# A nanobody on the strands and loops of a plasmid stabilization protein

The surface covered by this nanobody lay on a bacterial plasmid stabilization system protein. It comprised several strands and their adjoining loops, with nonpolar and aromatic side chains set among lysines and glutamates.

Target sequence: MNLEKNWELKIDPGVYKDLSKIPKNYATKIWDAISYFSNSPYSGDIEKIKGEVNLWRRRVGVYRIFYEIYPKVNFIHILWIERRSSKTY

Starting nanobody: QVQLQESGGGLVQAGGSLRLSCAASGFIFSIYLMGWYRQAPGKEREFVAAITRRGATLYADSVKGRFTISRDNAKNTVYLQMNSLKPEDTAVYYCAAHLARYGEEYDYWGQGTQVTVSS

Backbone model:
Amino acid sequence: MNLEKNWELKIDPGVYKDLSKIPKNYATKIWDAISYFSNSPYSGDIEKIKGEVNLWRRRVGVYRIFYEIYPKVNFIHILWIERRSSKTY
Amino acid sequence: QVQLQESGGGLVQAGGSLRLSCAASGFIFSIYLMGWYRQAPGKEREFVAAITRRGATLYADSVKGRFTISRDNAKNTVYLQMNSLKPEDTAVYYCAAHLARYGEEYDYWGQGTQVTVSS
């Protein structure tokens, strides 16, 4: 892959379904975060998921974006969005 | 021992088609990014296509619309369907497997298969 270019971003169709269920103001913030991944997938509040193969999450408020990073080919695959779980009392 | 074995190369007339196969063994195929690269004489190896574990595909601009990468995890095989071949597609084609996991990077390469496109 040509490393002189921004990251190629593919968005799983399920992400659009997930976004449609989220209040519009939060969905806009999540979409802004996703759009920025083409500049860098490593910025923001991110964590690599233990026990998973190449799976990452990025927090945006009470929501998390799940994605895979493929540095060898400068590629990012956005997979799904979910709301952060609350601790149980 | 990891093995990547390419097949399906050969001589074809311009405008023709070929299908490359890459049979893999010695690693967990289903979790790897699988790719095809090519190297023409006197040139650097260049990226052609890749397919992720989840089936998302990537293509170099020079082959987009003409080449299709696919994988069959049950057969541990990745394919490259090459249509509308041009003389500039002449190269040795290499299958590759890439994984980054637990702070480790794993890159495996096949021995290559020659594709020659005559005018």

All structures and binding effects described here were computed, not observed in experiments. Numbering ran sequentially along each chain, without an antibody scheme. Each design was built on the current lead, initially the starting nanobody, and compared with it. Substitutions fell in the binder's three recognition loops, CDR1 to CDR3.

## The target's charged side chains

Predicted affinity went up with A to E at position 100. The binder's alanine had hardly reached target K48, whereas glutamate formed a salt bridge with it. That charge pair apparently outweighed the loss of another, between binder R53 and target E68, and this design became the current lead.

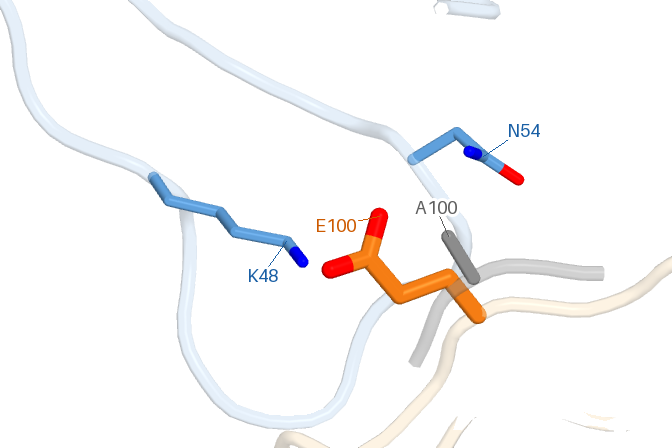
A to E at position 100, with the old side chain gray, the new one orange and target K48 and N54 blue. The close-ups each come from a single predicted structure, whose polar contacts are dashed; the discussion ignores those that don't recur across predictions.

L to F at both positions 58 and 99 made for a worse predicted binder. Binder F99 kept the leucine's contact with target V53, but F58 left target V73 for E8 and K10 while staying on F75. Neighboring contacts shifted too, suggesting that the added bulk was awkward to accommodate.

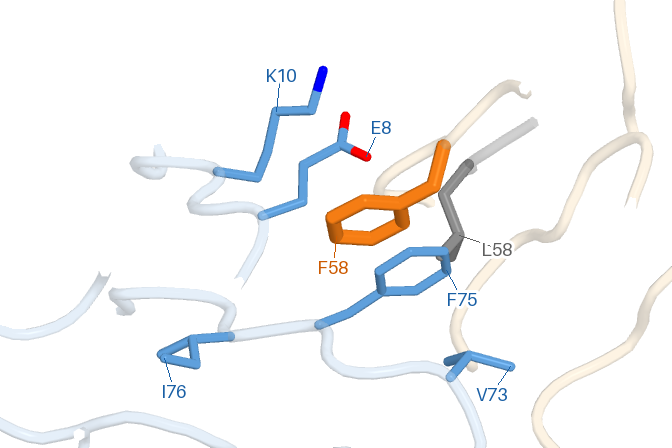
L to F at position 58, near target E8, K10, V73 and F75.

R to K at position 54, T to D at position 57 and R to T at position 101 presumably left the binder inferior to the current lead. Binder K54 lacked arginine's salt bridge to target E68, although binder R53 regained one. Binder D57 paired with target K10, and T101 traded packing on target V53 for a hydrogen bond to its backbone. The new polar contacts evidently did not cover the losses.

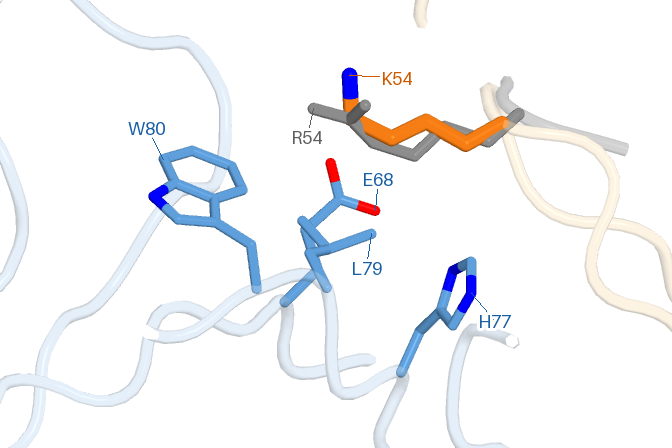
R to K at position 54, near target E68, H77 and L79.

Computed affinity rose with T to N at position 52, R to H at position 54 and L to A at position 99. Binder N52 stayed against target Y70 and F75 and added a hydrogen bond to H77. Binder H54 replaced the salt bridge to target E68 with a hydrogen bond and lay against H77 and L79. The small A99 gave up packing on target V53, perhaps making room for the new backbone hydrogen bonds between binder E100 and target N54. All three substitutions were carried forward.

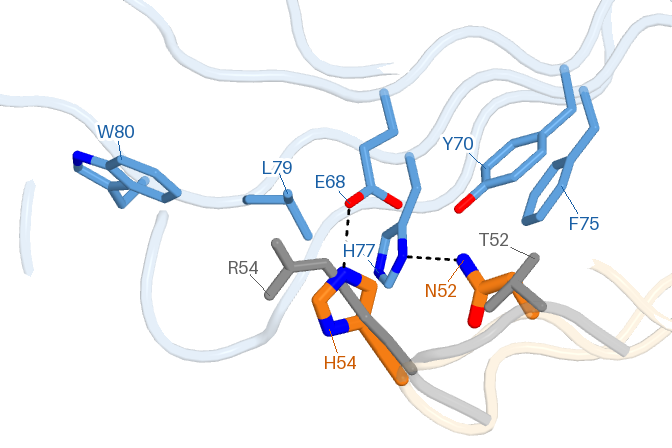
R to H at position 54 and T to N at position 52, with target E68, Y70, F75, H77 and L79.

## Around target K72, V73 and F75

L to R at position 58 with R to L at position 101 gave an essentially unchanged binder in the predictions. Binder R58 exchanged packing on target V73 for a salt bridge to E8 and hydrogen bonds to the V73 and N74 backbone. Binder L101 lost a hydrogen bond to target G51 but lay along G51 to V53. These trades may have cancelled, and neither was kept.

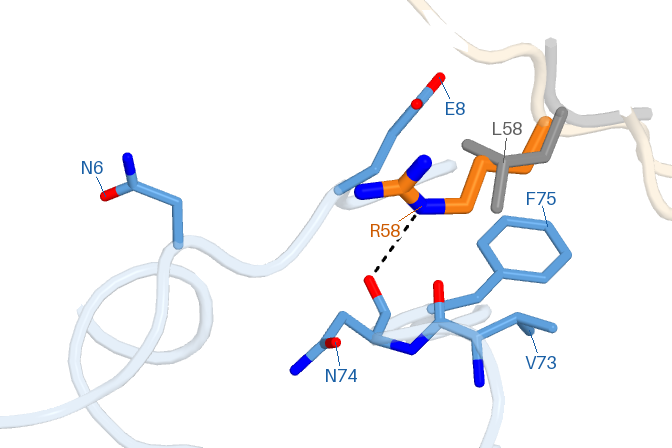
L to R at position 58, beside target E8, V73, N74 and F75.

A to L at position 56, H to W at position 98 and G to W at position 103 were predicted to make the binder far inferior to the current lead. Binder L56 added target K10 to its contacts, W98 left target K72 for Y70 and P71, and W103 found no stable partner. Binder N52 also came off target F75. Crowding was plausible, though no single substitution could be blamed.

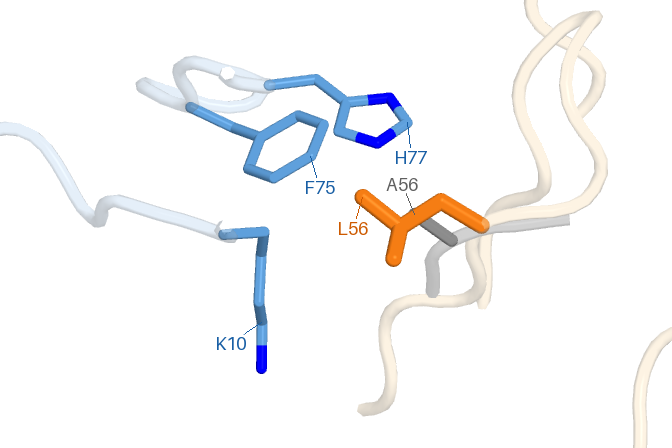
A to L at position 56, with target K10, F75 and H77.

Predicted affinity stayed about the same with D to I at position 107. Isoleucine still rested on target K72 but could not form aspartate's salt bridge, and binder E105 came into contact with that lysine. The bridge therefore seemed dispensable, as surface charge pairs competing with water often are. The current lead stood.

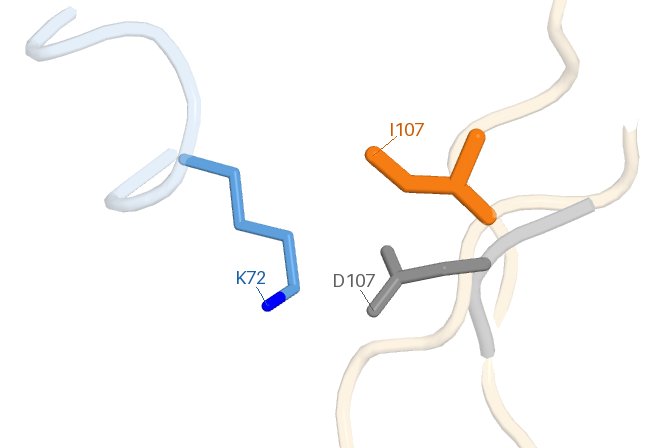
D to I at position 107, beside target K72.

L to G at position 58 with A to Y at position 99 made for a much worse modelled binder. Lacking a side chain, binder G58 abandoned target V73 and F75 and only grazed E8. Binder Y99 reached target V53, but binder E100 lost its backbone hydrogen bonds to target N54. Either loss could have contributed.

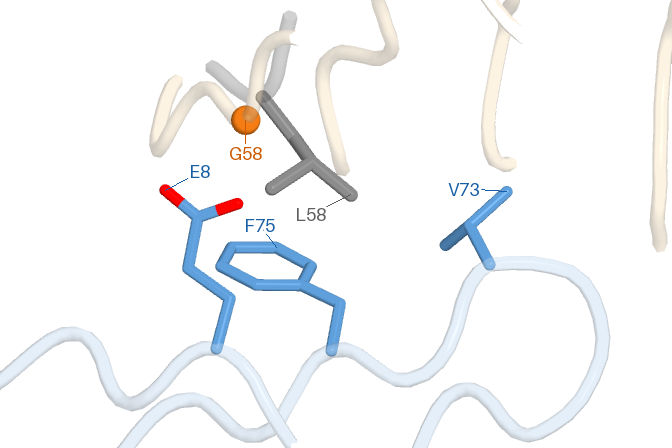
L to G at position 58, with target E8, V73 and F75.

## Target E68 and the loop around V53

I to L at position 31, R to G at position 53 and G to Q at position 103 presumably put the binder below the current lead. Binder L31 kept the contact with target V53, and Q103, like glycine, scarcely met target K48. Binder R53 had only brushed the target before its removal, so the contacts did not explain the decline.

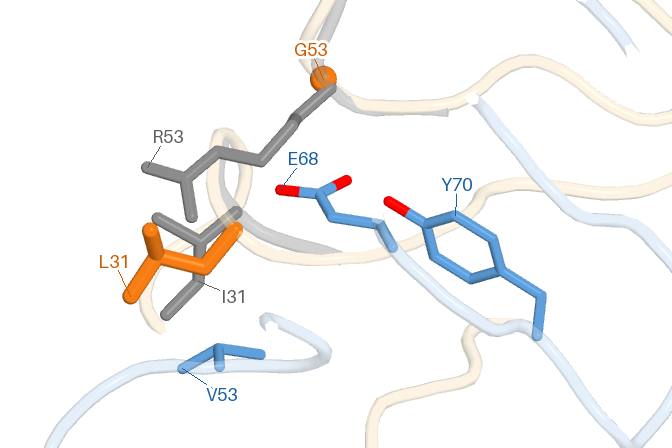
I to L at position 31 and R to G at position 53, near target V53, E68 and Y70.

Expected affinity went down with H to Y at position 54. Tyrosine preserved the hydrogen bond to target E68 and the packing on H77 and L79, and also leaned on E68. The larger ring may have fitted less comfortably, but the contacts showed no clear cause.

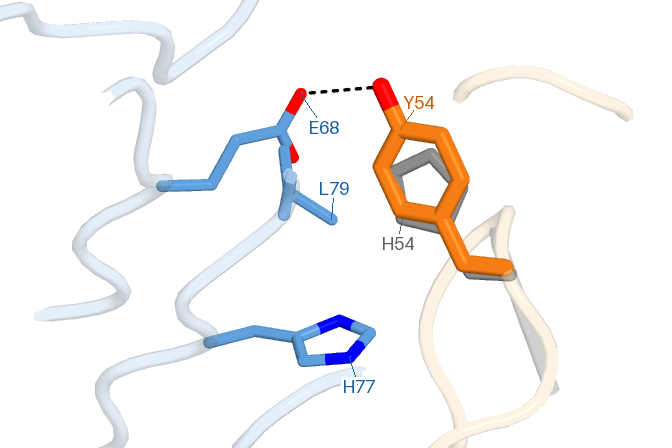
H to Y at position 54, with target E68, H77 and L79.

L to H at position 58 with Y to D at position 102 produced a better predicted binder. Binder H58 retained leucine's packing on target E8, V73 and F75 while adding a hydrogen bond to the V73 backbone. Where tyrosine had rested on target G51, binder D102 hydrogen-bonded to its backbone and lay against target K50. Binder R101 also gained packing on that loop. Both substitutions entered the current lead, their separate shares unknown.

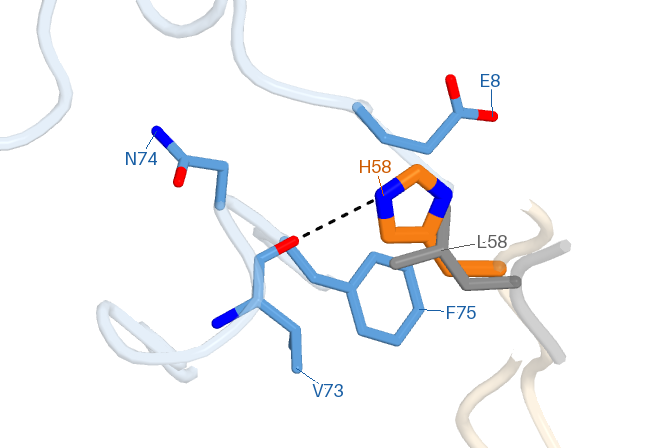
L to H at position 58, beside target E8, V73, N74 and F75.

## The rings of target Y70, F75 and H77

A to N at position 56 left the binder far inferior to the current lead in predicted binding. Asparagine kept alanine's contacts with target F75 and H77 and added a hydrogen bond to H77, so the contacts alone did not explain the drop. Possibly the space was too tight, or the amide gave up more by leaving water than it recovered.

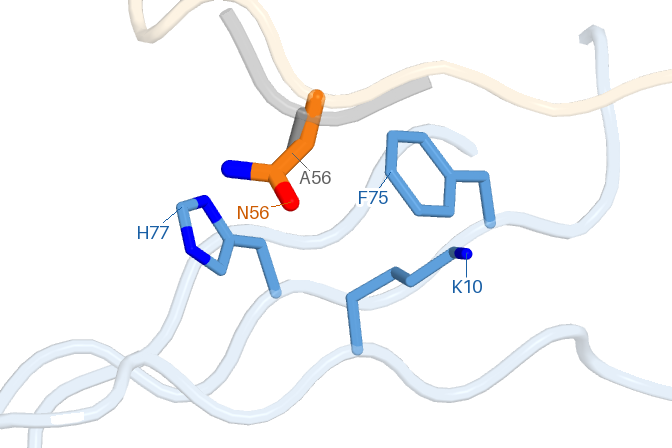
A to N at position 56, with target K10, F75 and H77.

Computed affinity fell sharply with L to K at position 33 and G to E at position 103. Binder L33 had sat against target Y70 and V73, while G103 had barely reached the target. Neither replacement held a steady contact, and the nanobody adopted a different pose. Putting a charge against a nonpolar patch was a likely, though unisolated, cause.

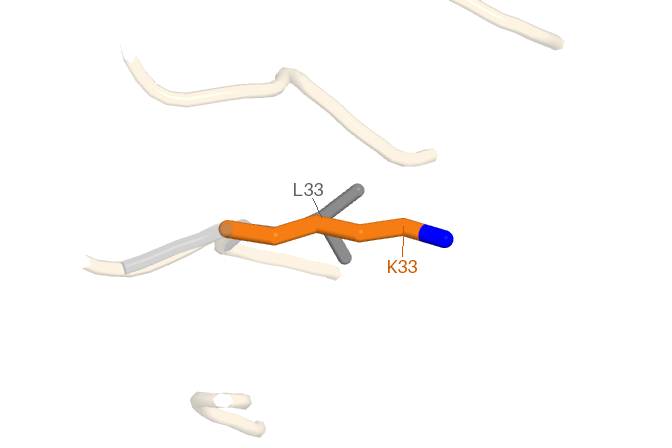
L to K at position 33, with the old binder laid onto the new pose and no target residue close enough to draw.

L to I at position 33, N to Y at position 52 and T to Q at position 57 made for a far worse predicted binder. The complex could not be modelled with confidence, leaving the new contacts unknown. Binder L33 and N52 had both rested on target Y70, whereas T57 had been marginal, so disruption near that ring was a reasonable guess.

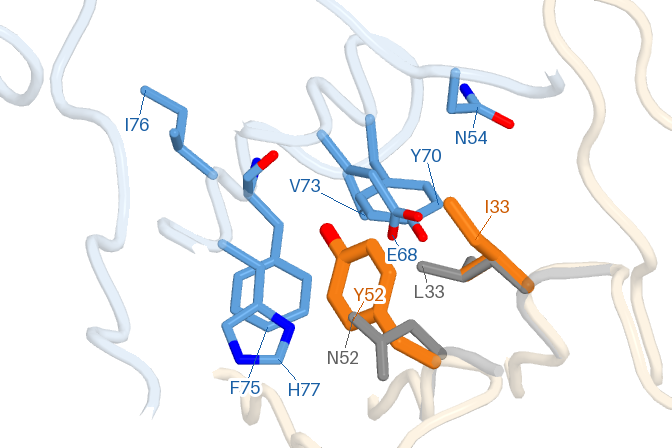
N to Y at position 52 and L to I at position 33, with the variant laid onto the earlier pose near target Y70, V73, F75 and H77.

N to T at position 52, a return to the starting residue, presumably made the binder inferior to the current lead. Threonine still lay against target Y70 and F75 but lost the hydrogen bond to H77. This lone substitution suggested that the bond mattered, and that binder T57's regained backbone bond to target K10 could not replace it.

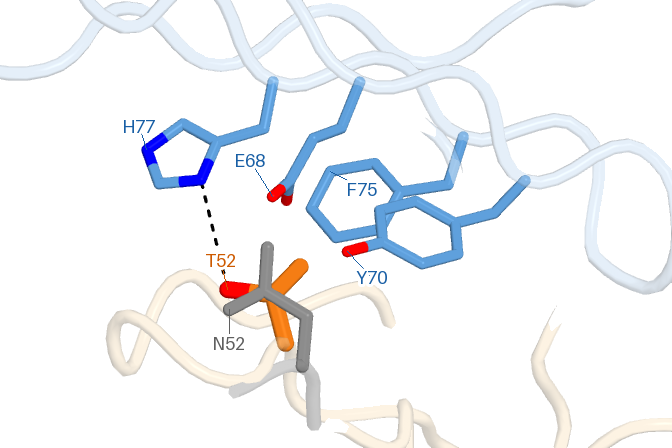
N to T at position 52, with target E68, Y70, F75 and H77.

Predicted affinity dropped steeply with H to R at position 54, H to L at position 58 and E to G at position 100. Binder R54 recovered its salt bridge to target E68, but L58 lost the hydrogen bond to target V73. Binder G100 gave up both the salt bridge to target K48 and the backbone bonds to target N54. Together, those losses probably dominated.

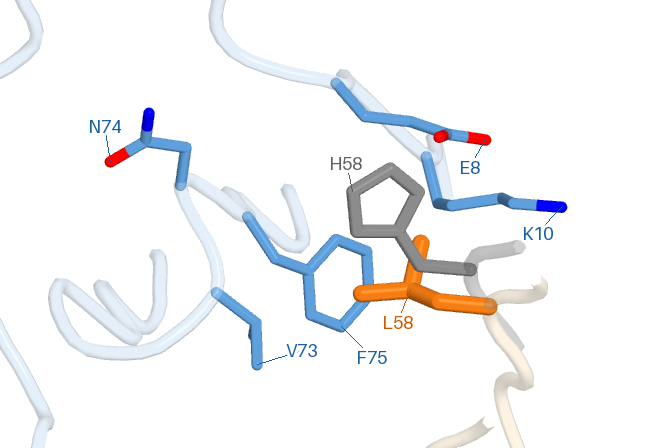
H to L at position 58, near target E8, V73, N74 and F75.

## The whole interface

The best design carried N52, H54, H58, A99, E100 and D102 in place of the starting residues. It was predicted to bind far better than the starting nanobody, and its interface was modelled with confidence.

Final nanobody: QVQLQESGGGLVQAGGSLRLSCAASGFIFSIYLMGWYRQAPGKEREFVAAINRHGATHYADSVKGRFTISRDNAKNTVYLQMNSLKPEDTAVYYCAAHAERDGEEYDYWGQGTQVTVSS

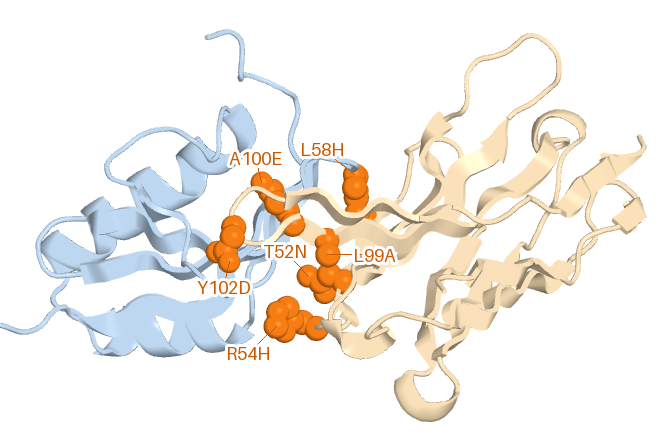
The final complex, with the target pale blue, the binder pale orange and side chains that differ from the start as orange spheres.

Over target Y70, V73, F75 and H77, the predictions favored close packing with well-placed hydrogen bonds. On the binder, that meant nonpolar L33, small A56, an asparagine at 52 bonding to target H77, and histidines at 54 and 58 bonding to target E68 and the V73 backbone. Along target K48 to N54, they favored glutamate at binder position 100, accompanied by small A99 and acidic D102. Single substitutions supported the choices at 52, 54, 56 and 100, while the others rested on combined changes. Position 107 tolerated losing its charge.

The predictions disfavored larger residues at binder position 56 and tyrosine at 54, along with designs that put a charge at 33 or removed the side chain at 58 or 100. An added hydrogen bond or salt bridge was no guarantee of better predicted binding, and the side chain apparently also had to fit the space.